The target is high molecular weight rubredoxin from the Terrabacteria group, possibly a single domain of it.

Target sequence: MDLEAKKKVLRSFTYGLYILTAQDGEEVAAGTVNWVTQASFQPPLIALGVKAESRLHALIERTGKLCLMTLAHDQKGIAQDFFKPTTREGDRLNGHPFAPSPTFGLPLLTELPYWLEAEVRHLYKGGDHSLVVAQVVEAGVRYEARPLVMWDTGWFYGG

Starting nanobody, numbered sequentially along the chain: EVQLQESGGGLVQAGGSLRLSCAASGRTDSINDMGWFRQAPGKEREFVAEIYFSDDSTYYADSVKGRFTISRDNAKNTVYLQMNSLKPEDTAVYYCAAAMGGTRIFAYWGQGTQVTVSS

Modelled complex:
Amino acid sequence: MDLEAKKKVLRSFTYGLYILTAQDGEEVAAGTVNWVTQASFQPPLIALGVKAESRLHALIERTGKLCLMTLAHDQKGIAQDFFKPTTREGDRLNGHPFAPSPTFGLPLLTELPYWLEAEVRHLYKGGDHSLVVAQVVEAGVRYEARPLVMWDTGWFYGG
Amino acid sequence: EVQLQESGGGLVQAGGSLRLSCAASGRTDSINDMGWFRQAPGKEREFVAEIYFSDDSTYYADSVKGRFTISRDNAKNTVYLQMNSLKPEDTAVYYCAAAMGGTRIFAYWGQGTQVTVSS
């Protein structure tokens, strides 16, 4: 396989940026993800890649529940803060305020414009990320915003 | 916060060698890979080499294969780029970058170090 061509092709995809959260009791995890897509109208499914060796993966696999939030175009700094390990101090994760989501009580970052809660329907462990297929069970709009797009960040996606 | 500092750039004759170093400091425990990138005047930044921290797997751009070697010190958060058989086309600012949080997103960048290869 031509590795330069593969990287160019995978970098040609359009990626959004999102914050993924999960929780089981006192254990909380939050992280920036970009491998996210809608996968079905009825039922309303999403699909996402989650790093197999991560706290997020462990909690999502164990509980079958996740919260996914869209970053606004001007929230690149929040995306950067959630590349770091999760630290909780009171009602803040990595310095950002959060509240429990309405259905599952998952960490919902209150600065972000769009959010959903989902239940895992399938988890495929074929690589360094698992493919998680989840059904949307609740969604909300905190405010209207243009979403953050990978191309607009100035970061390099490694393919 | 992660900070990256490059060193080792300079002026060298074609056919010569240079070794670049990149030291990572701060909150480095989530680094999953590091790489070298370069940007020549008037061109887009391009990938040069990367190393995965999980298994030390390495990847190279075709233009540098066999001439450049990326490596790291297992005990330190330092990555090296050994550049041999340098060509004038290798002239660029070389950047070190890191990806964290289980992503392939290089969001942490050094200031860059100039490499100039004279003919």
């Amino acid at each position: 396989m031509d590795l330069e061509a593969k990287k160019k092709v995978l970098r040609s995809f359009t990626y959004g940026l999102y914050i993924l959260t999960a929780q089981d009791g006192e254990e909380v995890a939050a992280g920036t993800v970009n491998w996210v897509t809608q996968a079905s109208f009825q039922p309303p499914l999403i699909a996402l890649g989650v790093k197999a060796e991560s706290r997020l993966h462990a909690l999502i696999e164990r509980t079958g529940k996740l919260c996914l939030m869209t970053l606004a175009h001007d929230q690149k700094g929040i995306a950067q803060d959630f590349f770091k390990p999760t630290t909780r101090e009171g009602d803040r994760l990595n310095g950002h305020p959060f509240a429990p989501s309405p259905t599952f009580g998952l960490p919902l970052l209150t600065e972000l414009p769009y959010w959903l809660e989902a239940e895992v329907r399938h988890l495929y462990k074929g690589g360094d990320h698992s493919l998680v297929v989840a059904q949307v069970v609740e969604a909300g709009v905190r405010y209207e915003a243009r979403p953050l797009v990978m191309w607009d960040t100035g970061w390099f996606y490694g393919g | 916060e992660v900070q990256l500092q490059e060193s080792g750039g300079g002026l060298v004759q074609a056919g010569g060698s240079l070794r670049l170093s990149c030291a990572a400091s701060g909150r480095t425990d989530s680094i999953n890979d590091m790489g070298w990138f370069r940007q020549a005047p008037g061109k887009e930044r391009e990938f040069v080499a990367e190393i995965y921290f999980s298994d030390d797997s390495t990847y190279y751009a075709d233009s540098v294969k066999g001439r450049f070697t990326i490596s790291r010190d297992n005990a330190k958060n330092t990555v090296y780029l050994q550049m041999n058989s340098l060509k004038p086309e290798d002239t660029a600012v070389y950047y070190c970058a890191a990806a964290m949080g289980g992503t392939r997103i290089f969001a942490y960048w050094g200031q860059g170090t100039q490499v100039t290869v004279s003919s």

All structures and binding outcomes here are computed predictions rather than measurements.

Before Thr103→Val goes on the order sheet, does it hurt binding? Thr103, in the binder's CDR3, rests against the target's helical Phe83.

Prediction: Yes, binding suffers. Valine keeps Phe83 and reaches the target's Val33 and Asn34, but the binder's Ile105 loses Asn34, and its Asp62 and Arg104 each lose a hydrogen bond. Replacing the hydroxyl with a methyl may unsettle neighbouring contacts.

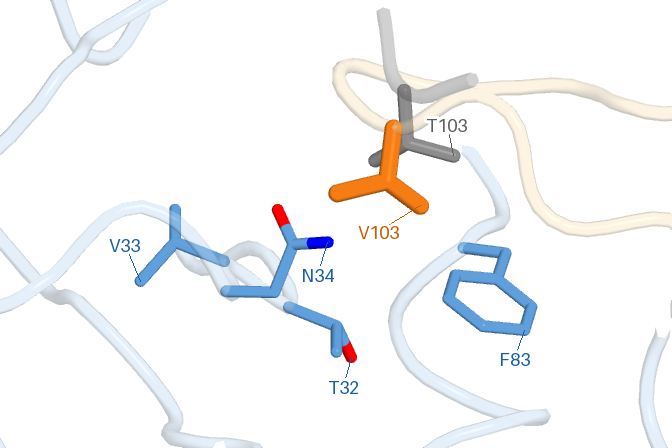
Thr103→Val beside the target's Thr32, Val33, Asn34 and Phe83, with the old side chain gray, the new one orange and target residues blue. Here and below, any dashes link polar atoms that lie close in one sampled model; the description keeps to bonds found in a majority of the models.

Would Tyr52→Lys with Gly102→Asp make the binder worse or better? Tyr52, in CDR2, has no stable target contact, while the backbone of Gly102, in CDR3, hydrogen-bonds to the target's His129.

Prediction: Better, and this mutant becomes the parent sequence. Lys52 makes no lasting contact either. Asp102 lies against the target's Lys51 and His129, though also near its negatively charged Asp128. An acid beside Lys51 plausibly helps, but neither mutation can be credited alone.

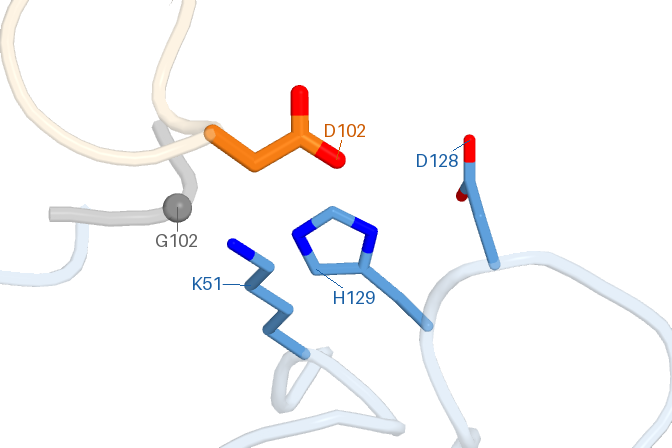
Gly102→Asp with the target's Lys51, Asp128 and His129.

How does a mutant with Arg104→His and Phe106→Leu, both in CDR3, compare with the parent sequence? Arg104 hydrogen-bonds to the backbone of the target's terminal Gly158 and Gly159, and sits near the like charge of its Lys7. Phe106 presses on the target's Phe156 and pairs with it backbone to backbone.

Prediction: It falls far short. His104 retains only the backbone bond to Gly158. Leu106 keeps both kinds of contact with Phe156, but a small branched side chain may be a poor substitute for an aromatic ring. Either mutation could be responsible.

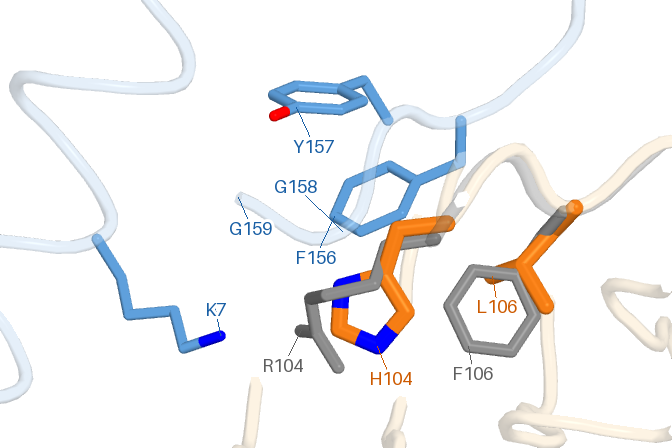
Arg104→His and Phe106→Leu with the target's Lys7 and Phe156 through Gly159.

Does binding rise when Arg104→His is paired with Asn32→Asp? The binder's Asn32, in CDR1, has no regular target partner, and Arg104 still holds the terminal glycines near Lys7.

Prediction: Yes, it rises, and both mutations join the parent sequence. His104 lies against Gly158 and hydrogen-bonds to both glycines, while Asp32 forms no stable contact. Mostly neutral histidine may ease repulsion from Lys7, although its effect is not isolated. This also points to Leu106 as the likelier problem in the previous mutant.

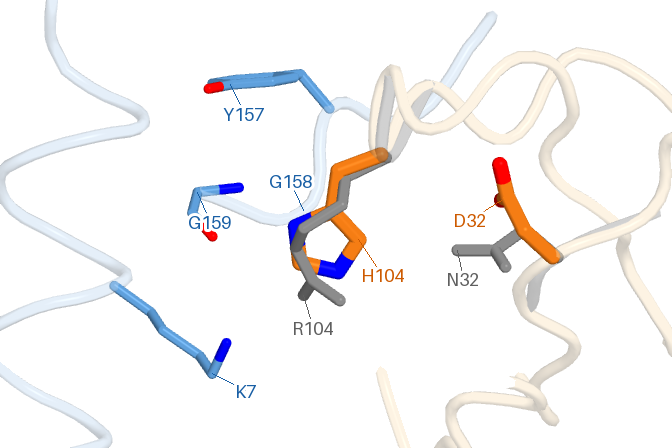
Arg104→His and Asn32→Asp, shown with the target's Lys7, Tyr157, Gly158 and Gly159.

Would ordering Phe106→Lys with Tyr108→Phe cost any binding? Phe106 sits on the target's Phe156, and Tyr108, also in CDR3, hydrogen-bonds to the backbone of the target's Gln80.

Prediction: Yes, binding suffers badly. The mutant cannot be placed reliably on the target, so its contacts are unknown. A charged, flexible lysine probably suits Phe156 poorly, and phenylalanine at 108 lacks tyrosine's hydrogen-bonding hydroxyl.

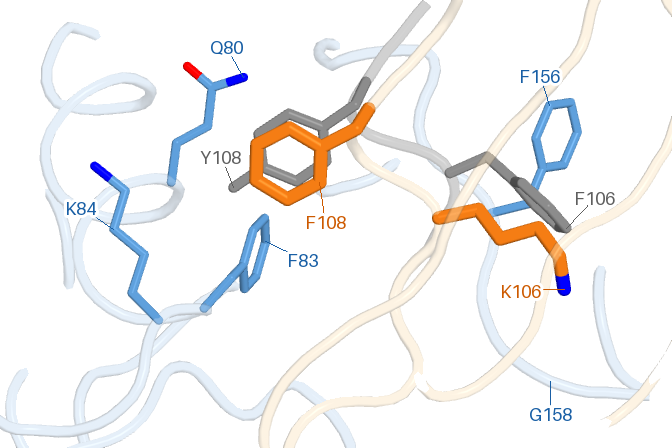
Phe106→Lys and Tyr108→Phe with the target's Gln80, Phe83, Lys84, Phe156 and Gly158.

Suppose the mutations are Phe106→Gly and Tyr108→His: is the binder better or worse? These replace the same partners of the target's Phe156 and Gln80.

Prediction: Much worse, again without a trustworthy bound arrangement. Glycine offers Phe156 no side chain and may loosen the loop, while histidine may be too short to reach Gln80. The two effects cannot be separated here.

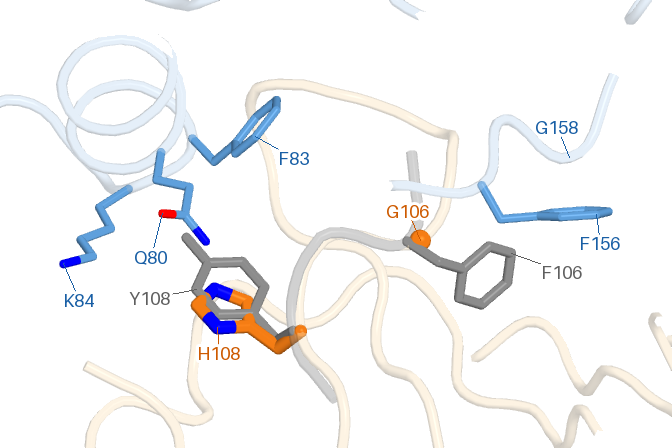
Phe106→Gly and Tyr108→His laid onto the parent sequence's pose, with the target's Gln80, Phe83, Lys84, Phe156 and Gly158.

How does Thr103→Glu with Tyr108→Phe measure up in affinity? In the parent sequence, Thr103 touches the target's Phe83 and Tyr108 bonds to its Gln80.

Prediction: It falls short. Glu103 leaves Phe83 and only grazes the target's Thr32 through Trp35, His129 and Tyr157. Phe108 rests on Gln80 and Phe83 without the hydrogen bond. Either loss could matter, but Phe108 still permits a bound pose, suggesting that Lys106 drove the earlier, larger drop.

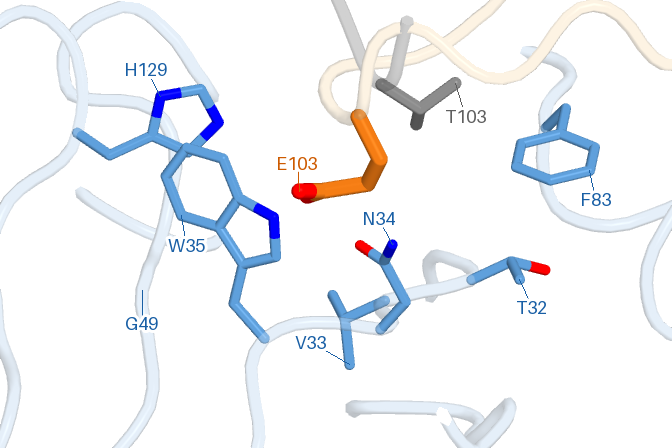
Thr103→Glu with the target's Thr32 through Trp35, Gly49, Phe83 and His129.

Does binding go up after Ile105→Phe and Tyr108→Glu? Ile105, in CDR3, nestles among the target's Asn34, Phe83, Met150, Trp155 and Tyr157, while Tyr108 bonds to Gln80.

Prediction: No, it falls steeply. The binder shifts, and Phe105 gains the target's Leu17 and Thr32 but loses Trp155 and Tyr157. Glu108 finds no stable partner, and the binder's Glu50 loses its salt bridge to the target's Lys7. The ring may be too bulky for this pocket, though Glu108 could share the blame.

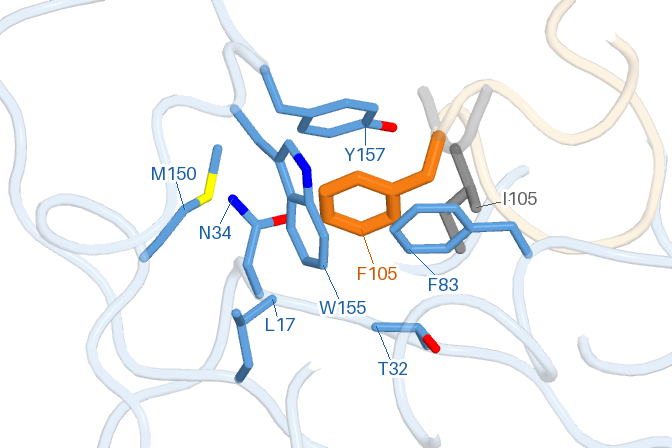
Ile105→Phe, with the old binder laid onto the new pose, among the target's Leu17, Thr32, Asn34, Phe83, Met150, Trp155 and Tyr157.

Before Phe106→Ala is ordered on its own, should we expect it to weaken binding? Phe106 meets the target's Phe156 through both side chain and backbone.

Prediction: Yes, severely, and no dependable pose emerges. This mutant isolates position 106. Alanine could still make the backbone hydrogen bond, so the ring appears to be what matters, consistent with the leucine, lysine and glycine mutants.

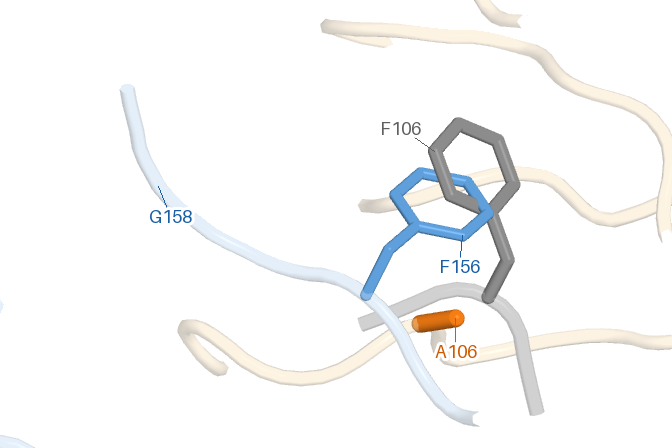
Phe106→Ala with the target's Phe156 and Gly158.

Hypothetically, would Arg27→Leu with Asp102→Gly improve or weaken the binder? Arg27, in CDR1, lies near the target's similarly charged Lys84, and Asp102 touches its Lys51.

Prediction: Neither, and the parent sequence stays. Leu27 rests on Lys84, Gly102 recovers the backbone bond to His129, and the binder's Asp32 forms a salt bridge with Lys51. Gains and losses may cancel, or both positions may simply be tolerant.

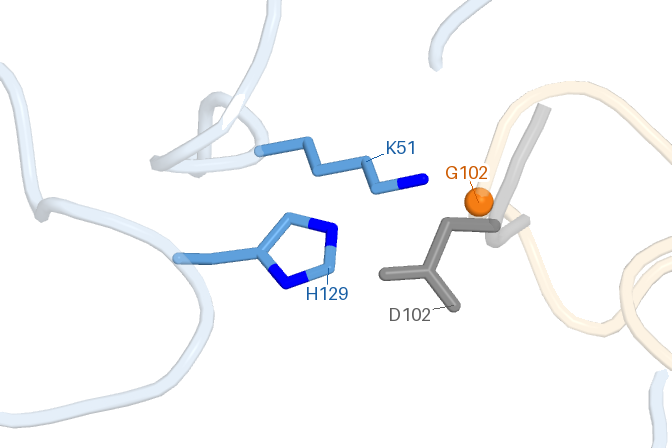
Asp102→Gly with the target's Lys51 and His129.

How does Ile105→Val compare with the parent sequence in affinity? Ile105 occupies the target pocket lined by Asn34, Phe83, Met150, Trp155 and Tyr157.

Prediction: It falls well below the parent. Valine, just one carbon smaller, keeps only Met150 and Trp155. New contacts elsewhere, including the salt bridge from the binder's Asp32 to Lys51, do not compensate. Together with the phenylalanine mutant, this suggests a pocket closely matched to isoleucine's size and shape.

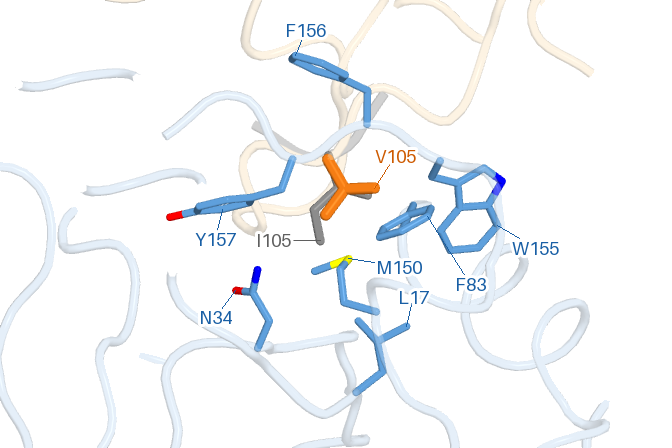
Ile105→Val with the target's Leu17, Asn34, Phe83, Met150, Trp155, Phe156 and Tyr157.

Does binding increase with Thr103→Val and His104→Gln? Thr103 leans on the target's Phe83, while His104 lies against its Gly158 and hydrogen-bonds to Gly158 and Gly159.

Prediction: No, it drops sharply. Val103 still touches Phe83. Gln104 keeps the backbone bond to Gly158 and meets the target's Tyr157, but gives up the Gly158 packing and the Gly159 bond. Valine was already unfavorable alone, and a looser hold on the target's tail may add to the cost.

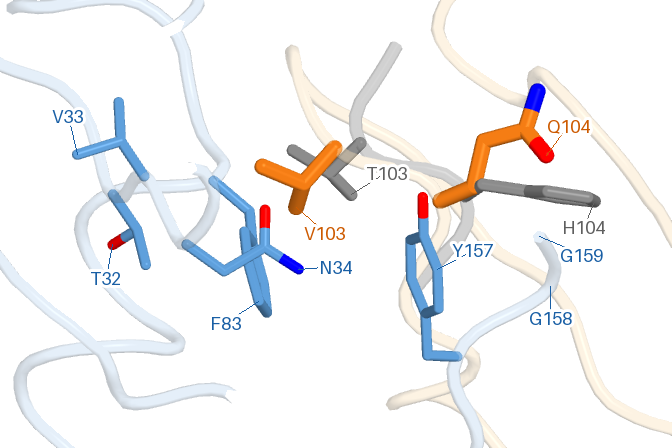
His104→Gln and Thr103→Val with the target's Thr32 through Asn34, Phe83 and Tyr157 through Gly159.

If Asp102→Thr and Tyr108→Met go on the order sheet, is binding harmed? Asp102 touches the target's Lys51, and Tyr108 bonds to the backbone of its Gln80.

Prediction: Yes, considerably. Thr102 keeps Lys51 and adds a backbone bond to His129. Met108 only brushes Gln80, and the binder's neighbouring Ala107 also loses its hydrogen bond there. The weakened hold on Gln80 is a plausible cause, though neither mutation is tested alone.

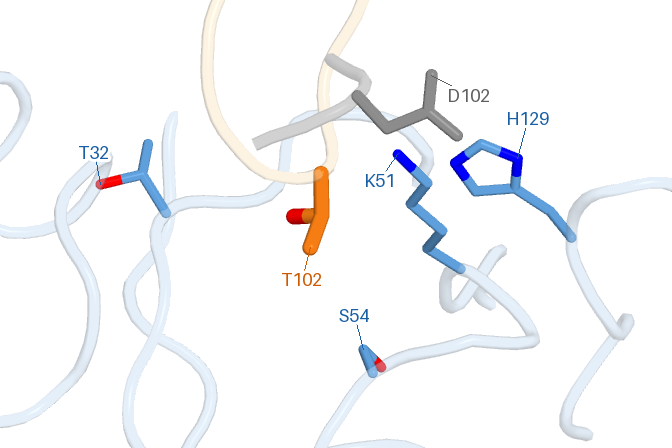
Asp102→Thr with the target's Thr32, Lys51, Ser54 and His129.

Would Met34→Thr make for a better or a worse binder? The binder's Met34, in CDR1, has no consistent contact with the target.

Prediction: Better, and the mutation is carried into the parent sequence. Thr34 makes no stable contact either, so the interface does not explain the gain. This position usually faces the nanobody's core, and it might influence how the loops sit.

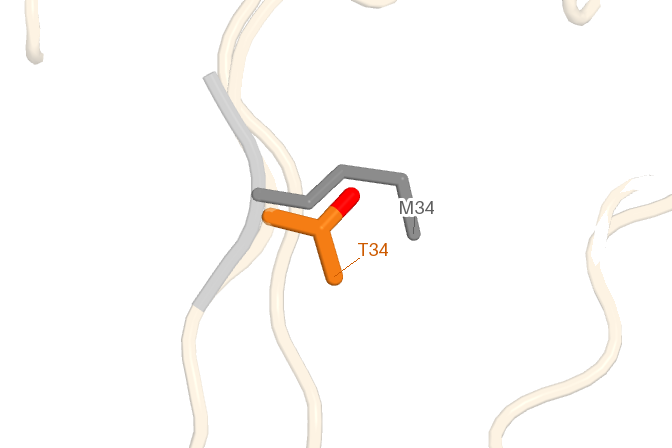
Met34→Thr, with no target residue close enough to be drawn.

Where does a mutant with Glu50→Gln and Gly101→Phe stand against the parent sequence? Glu50, in CDR2, now only grazes the target's Lys7, and Gly101, in CDR3, lightly touches its Lys51 and Phe83.

Prediction: It falls far behind. Gln50 still skims Lys7, and Phe101 lies across the target's Phe83, Lys84 and Pro85, while the binder's Asp62 loses contact with the target's Glu4. The loop may need glycine's flexibility, or the charge at 50 may matter, but the contacts do not settle which.

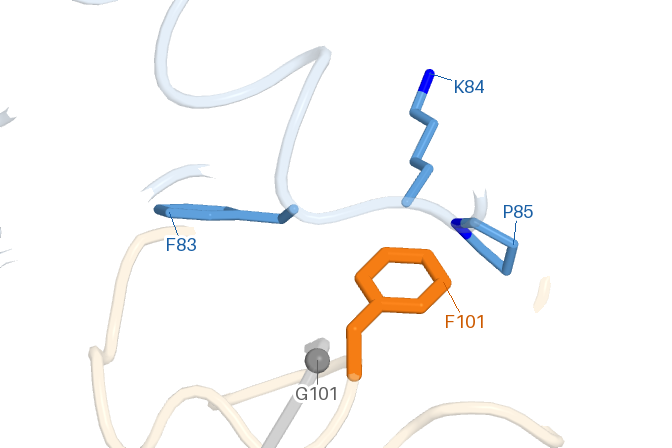
Gly101→Phe with the target's Phe83, Lys84 and Pro85.

The best design overall carries Asn32→Asp, Met34→Thr, Tyr52→Lys, Gly102→Asp and Arg104→His. It is predicted to bind far better than the starting nanobody, with a confidently modelled interface.

Final sequence: EVQLQESGGGLVQAGGSLRLSCAASGRTDSIDDTGWFRQAPGKEREFVAEIKFSDDSTYYADSVKGRFTISRDNAKNTVYLQMNSLKPEDTAVYYCAAAMGDTHIFAYWGQGTQVTVSS

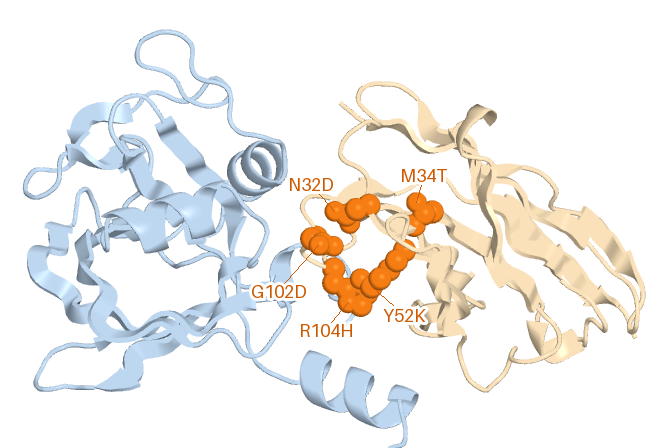
The whole final complex, with the target pale blue, the binder pale orange and side chains that differ from the start as orange spheres.

The predictions favor a binder whose CDR3 grips both the target's C-terminal loop and the helix bearing Gln80 and Phe83. The clearest needs are isoleucine at binder position 105, filling the pocket beside Phe83, Met150 and Trp155, and phenylalanine at 106, against Phe156. The framework residues Phe37, Phe47 and Trp109 also surround that target ring.

With less certainty, they favor small, polar threonine at 103 against Phe83, histidine at 104 bonding to the terminal glycines, and tyrosine at 108 reaching the Gln80 backbone. Aspartate at 102 forms a salt bridge with the target's Lys51 in the final model, though it may be replaceable. Threonine at 34 helps without a stable target contact.

The predictions discourage shrinking 105, removing the ring at 106 and putting valine at 103. Bulk at 101 or 105 and replacements for Tyr108 also look risky, although these appear only in double mutants. Extra contacts are no benefit in themselves, since several mutants gain them and are still predicted to bind more weakly.